The target is a GCN5-related N-acetyltransferase from Ktedonobacterales: MFTLDAVTLRPLEPNDIESVYAWFADIETGIWGGWTPALEKPLSHHAFRPFFEQHMVQTKDDQVMLGIEFEKQLVGFLQLVMIDLRMRRAALGICIGEKHLRGQGIGRTALRLLLDYGFTVKGLERVYAEVFSFNQRSQKLMEHVGFQREGLLRQHDFHNGVRQDTYIFGILKPEFYQKYETIFKQDLSVN

The starting design is an 88-residue minibinder: MMTIEELLAMDKSPNQKIDLLLDILIEVLIKLEPFQDDPELRAPYDRMDRALDRMDNQGALSREDVEEYFEALEEFERLYRERRRRRR

The site comprises the target's Arg102–Gly105 loop, nearby Asp5 and Phe70, and a helical surface bearing Arg108, Arg137, Lys140 and His144. The binder lays its second helix across this site, with Asp23 hydrogen-bonded to the loop's backbone. From its third helix, Asp49 forms a salt bridge with target Lys140, and Asp56 pairs with target Arg108 and Lys179.

No measurements underlie the structures or outcomes described here; all are computed predictions. Each trial makes one or more replacements in the incumbent, the best design so far.

## Trial 1: N15Q

Set against the incumbent, N15Q is predicted to be equivalent. Binder Asn15, in the second helix, only grazes target Arg108 and Arg112. Glutamine, one methylene longer, reaches target Tyr180, but the new contact brings no evident benefit and the starting design stays.

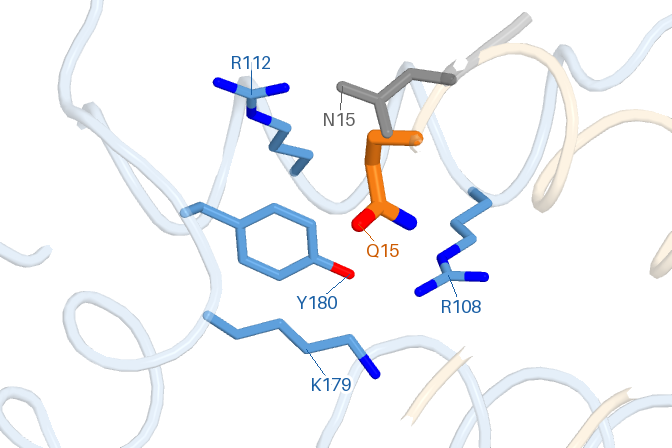
N15Q, with the old side chain in gray, the new one in orange, and target Arg108, Arg112, Lys179 and Tyr180 in blue. The close-ups each come from a single predicted structure, whose polar contacts are dashed; some don't hold up in repeat predictions, and the text doesn't count them.

## Trial 2: Q16M+L29A+V66L

Q16M+L29A+V66L seems not to matter for predicted binding. In the incumbent, Gln16 rests on target Asp5 and Leu29 on target Gln136, while Val66, in the fourth helix, has no lasting contact. The variant cannot be placed reliably on the target, so contacts cannot show whether the replacements are each neutral or offset one another. The set is dropped.

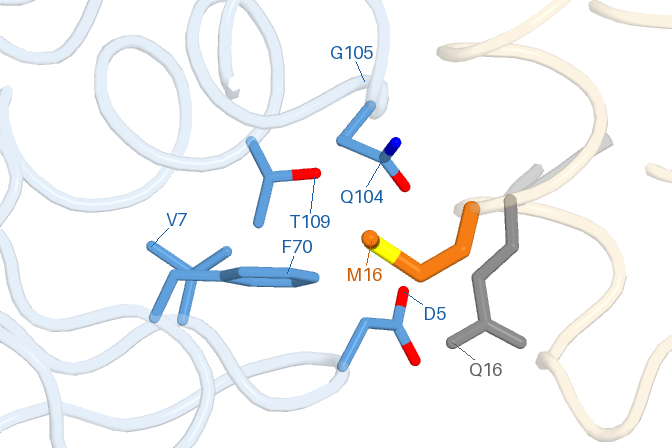
Q16M among target Asp5, Val7, Phe70 and Gln104.

## Trial 3: Q16M

The Q16M variant's modelled engagement with the target likely intensifies, and it becomes the incumbent. Binder Met16 keeps the contact with target Asp5 and adds target Phe70, whose aromatic ring plausibly suits a flexible, nonpolar side chain better than an amide. Hydrogen bonds also appear from binder Ser13 to target Asp5 and from binder Glu33 to target Gln136. The accompanying replacements in the previous trial apparently mask this gain.

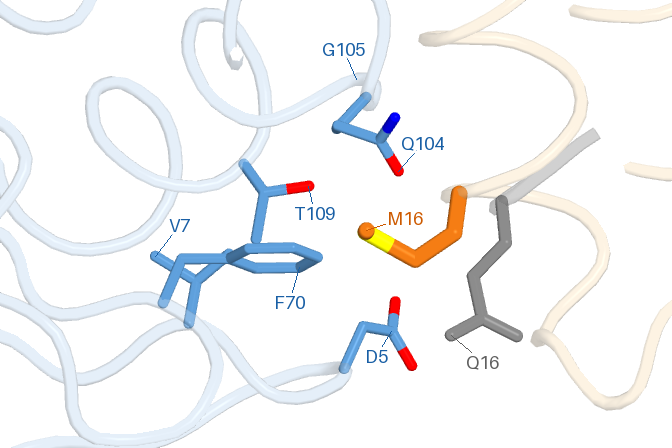
Q16M beside target Asp5, Phe70, Gly105 and Thr109.

## Trial 4: N15D+L22S

Predicted binding after N15D+L22S moves downward, and the incumbent stands. Binder Asn15 is peripheral, whereas Leu22, midway along the second helix, lies against target His144. No dependable pose emerges for the variant. Serine may be too small and polar to cover the histidine, but the new charge at position 15 could also contribute.

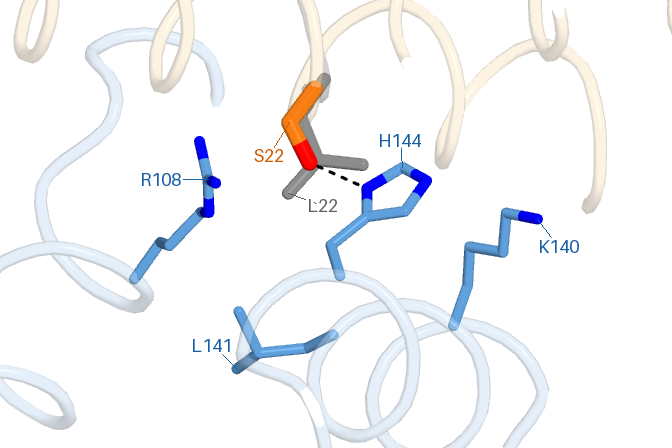
L22S facing target Arg108, Lys140, Leu141 and His144.

## Trial 5: D23Q+D49G

With D23Q+D49G, the binder is predicted to underperform the incumbent by a wide margin, and the pair is discarded. Binder Asp23 sits against target Arg102 and Gly103 and hydrogen-bonds to the backbone of target Gly105, while binder Asp49 pairs with target Lys140. The variant's placement is uncertain. A carboxylate is a good acceptor for backbone NH groups, and the longer, neutral glutamine may fit the loop poorly. Glycine, for its part, cannot form a salt bridge and tends to loosen a helix.

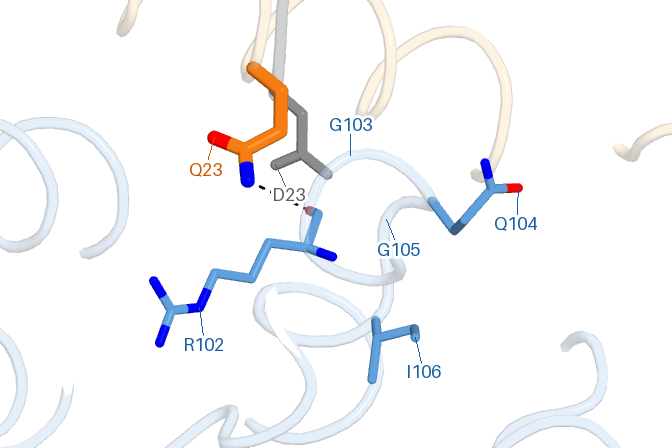
D23Q at the target segment from Arg102 to Ile106.

## Trial 6: K12R+D19N+I30V

Against the incumbent, K12R+D19N+I30V is computed to be better, and all three replacements carry forward. Binder Arg12, in a loop, hydrogen-bonds to target Gln104, which the lysine only brushes. Binder Asn19 exchanges the aspartate's salt bridge to target Arg108 for a hydrogen bond and keeps the bond to target Thr109.

Binder Val30, though smaller than isoleucine, settles more fully on target Arg137, and binder Ile26 gains target Leu141. Meanwhile binder Glu33 loses its hydrogen bond to target Gln136, and binder Asp56 its packing against target His144. The second helix may be seated better, although no single replacement can be credited.

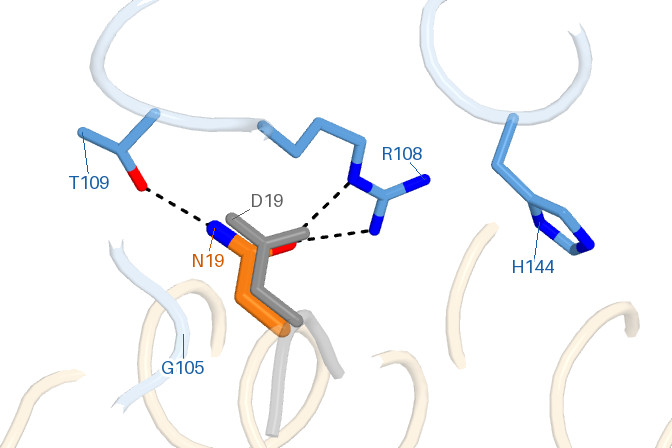
D19N among target Gly105, Arg108, Thr109 and His144.

## Trial 7: N15R+I18D+L20T

N15R+I18D+L20T seems to hurt predicted binding severely and is not kept. All three original residues touch the target only lightly, and the variant has no trustworthy pose, so contacts do not explain the loss. One possibility is that making binder Ile18 and Leu20 polar, with residues less inclined to form helices, unsettles the second helix.

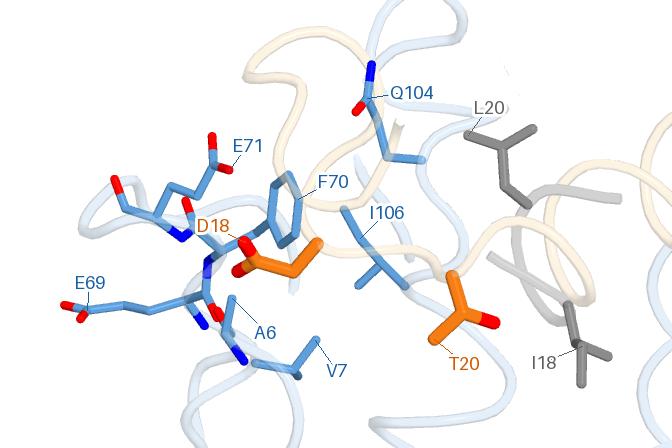
L20T and I18D, with the variant laid onto the earlier design's pose, and target Val7, Phe70, Glu71 and Gln104.

## Trial 8: L25F+L29I

The L25F+L29I variant's modelled engagement likely fades, leaving the incumbent in place. Binder Leu25 skims target Lys140 and His144, but the bulkier phenylalanine finds no stable partner. Binder Ile29 lies against target Lys140, as the leucine does. Binder Tyr45 and Asp49 both lose their polar links to that lysine, which suggests a local rearrangement but need not be the cause of the decline.

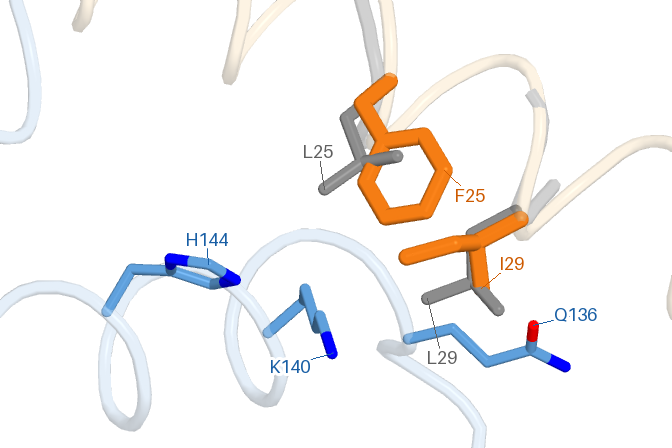
L29I and L25F near target Gln136, Lys140 and His144.

## Trial 9: Y69F

According to the model, binding after Y69F moves neither up nor down. Position 69, in the binder's fourth helix, makes no persistent target contact with either ring, so the hydroxyl probably has no role in recognition. The incumbent keeps its tyrosine.

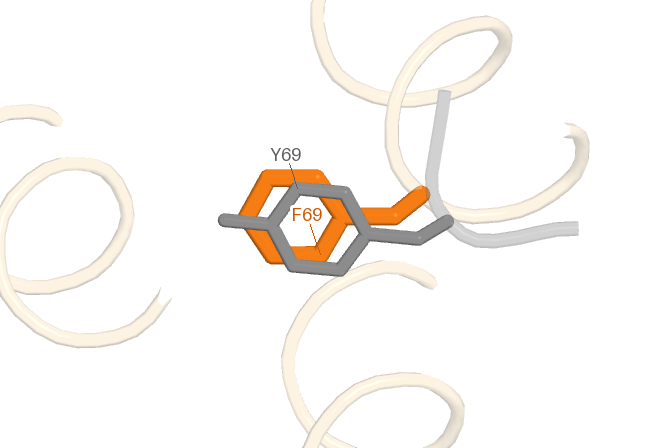
Y69F, with no target residue close enough to be drawn.

## Trial 10: N19E+L22Q

Carrying N19E+L22Q, the binder is expected to fall far short of the incumbent, which is retained. Binder Asn19 fits against target Gly105 and hydrogen-bonds to target Arg108 and Thr109, while binder Leu22 covers target Arg108 and His144. The variant finds no convincing pose. Glutamate complements arginine in charge but may be too long for this niche, and glutamine gives up the leucine's nonpolar surface.

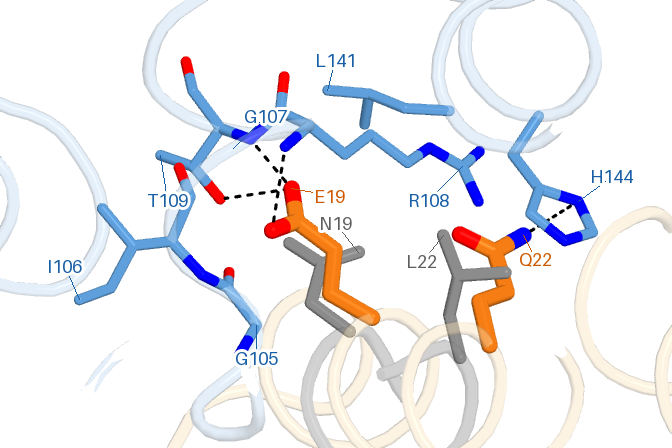
N19E and L22Q opposite target Gly105, Arg108, Thr109 and His144.

## Trial 11: N19M+V30L

Compared with the incumbent, N19M+V30L is predicted to be far worse and is set aside. Methionine cannot reproduce the hydrogen bonds of binder Asn19, and leucine adds bulk where binder Val30 already meets target Arg137. Either might lift the helix from the site, though without a reliable pose this remains an inference.

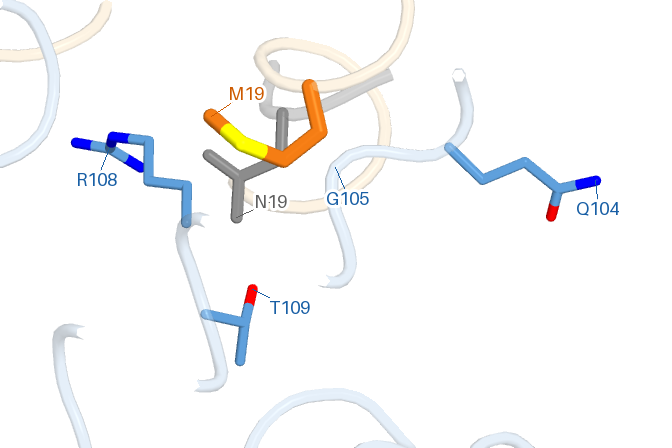
N19M beside target Gln104, Gly105, Arg108 and Thr109.

## Trial 12: L22Q+I26E+D49Q

L22Q+I26E+D49Q appears to do great harm to computed binding, and the incumbent stays. Binder Ile26 nestles among target Arg137, Lys140 and Leu141, binder Leu22 covers the adjoining surface, and binder Asp49 pairs with target Lys140. The variant's binding geometry is unresolved. Arginine and lysine have long hydrocarbon stems, so this basic patch may prefer nonpolar partners at its centre. The loss of the charge at position 49 could add to the cost.

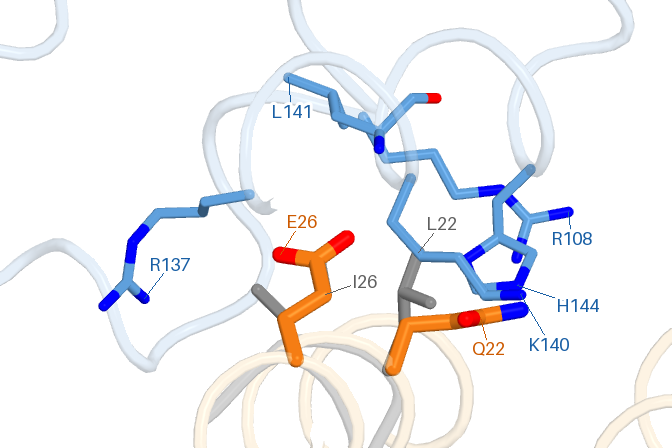
I26E and L22Q facing target Arg108, Arg137, Lys140, Leu141 and His144.

## Trial 13: L20T+E27Q

The L20T+E27Q variant's predicted hold on the target likely weakens, so neither replacement is kept. Binder Thr20, like the leucine, only brushes the target loop around Gly103. Binder Glu27 forms a salt bridge with target Arg137, whereas neutral Gln27 has no lasting contact. The missing charge pair is a plausible cause, although threonine may share the responsibility.

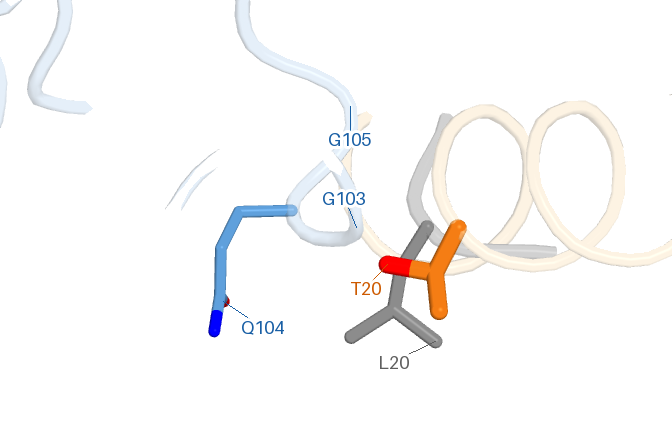
L20T next to target Gly103, Gln104 and Gly105.

## Trial 14: Y45D

Modelled binding after Y45D stays about level with the incumbent, which remains in place. Binder Tyr45, in the third helix, hydrogen-bonds to target Lys140, while the shorter aspartate makes no sustained contact despite its complementary charge. That hydrogen bond appears dispensable.

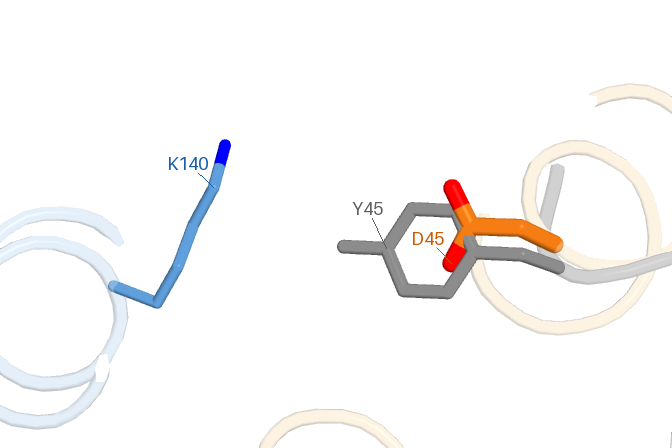
Y45D and target Lys140.

## Trial 15: L20I+E33A

With L20I+E33A, the binder is predicted to outperform the incumbent and takes its place. Where binder Leu20 merely skirts the target loop, Ile20 rests against target Gln104. Binder Ala33 retains only a trace of the glutamate's contact with target Gln136. Isoleucine branches closer to the backbone and may fit the loop better, but trimming the glutamate could help as well.

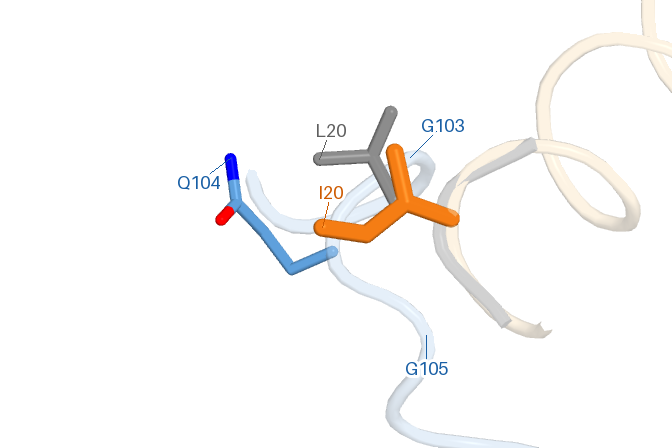
L20I alongside target Gly103, Gln104 and Gly105.

## Trial 16: L29A

Set against the incumbent, L29A is predicted to be better and is adopted. Binder Leu29 contacts target Gln136 and Lys140. Alanine keeps only the lysine, while binder Ala33 now settles onto target Gln136, so a small, helix-favoring residue may let this end of the helix approach more closely.

The gain comes even though binder Tyr45 and Asp49 lose their links to target Lys140, so that loss alone is unlikely to explain trial 8. L29A also appears in the neutral combination of trial 2, a reminder that a group's outcome says little about each member.

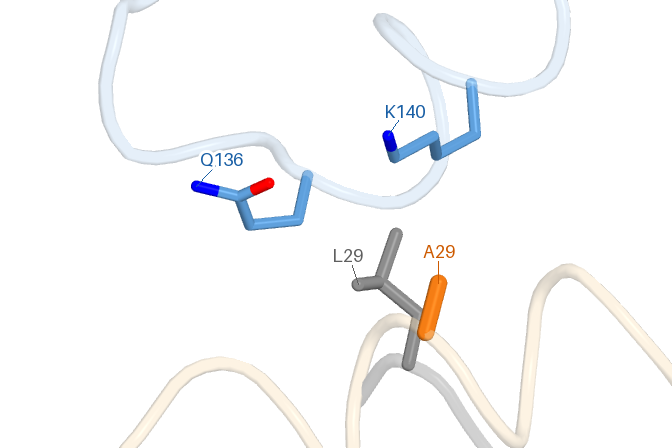
L29A near target Gln136 and Lys140.

## The resulting design

The best design overall carries K12R+Q16M+D19N+L20I+L29A+I30V+E33A. It is predicted to bind far better than the start, with a confidently modelled interface.

Its sequence is: MMTIEELLAMDRSPNMKINILLDILIEVAVKLAPFQDDPELRAPYDRMDRALDRMDNQGALSREDVEEYFEALEEFERLYRERRRRRR

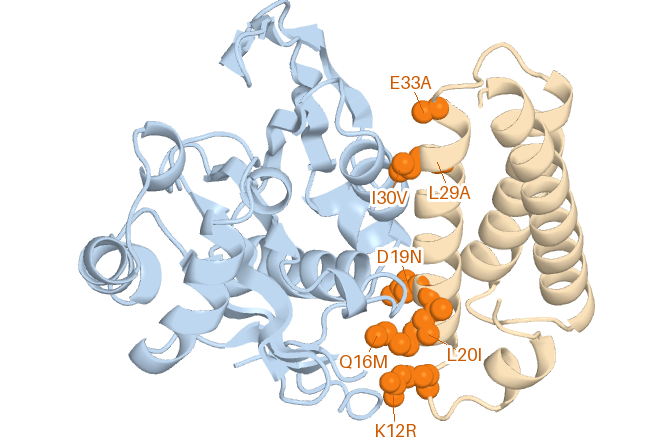
The final complex, with the target in pale blue, the binder in pale orange, and side chains that differ from the start as orange spheres.

The predictions favor a binder helix that combines short polar side chains with closely fitted nonpolar ones. Binder Asp23 hydrogen-bonds to the backbone of target Gly103–Gly105, and binder Asn19 to target Arg108 and Thr109. Around them, the binder places Met16 on target Phe70, Ile20 on target Gln104, Leu22 on target Arg108 and His144, and Ile26 among target Arg137, Lys140 and Leu141. Farther along the helix, the small Ala29, Val30 and Ala33 are favored. Only Met16 and Ala29 show their benefit as single replacements.

Complementary charges border this core: binder Arg12 pairs with target Glu71, binder Glu27 with target Arg137, and binder Asp56 with target Arg108 and Lys179. Binder Ser13 and Asp49 add hydrogen bonds to target Asp5 and His144, respectively.

The predictions disfavor combinations that lengthen binder residue 19, make positions 18, 20, 22 or 26 polar, add bulk at 25 or 30, or remove the acids at 23, 27 and 49. Basic as the site is, they give no support to adding further acids in place of its nonpolar contacts.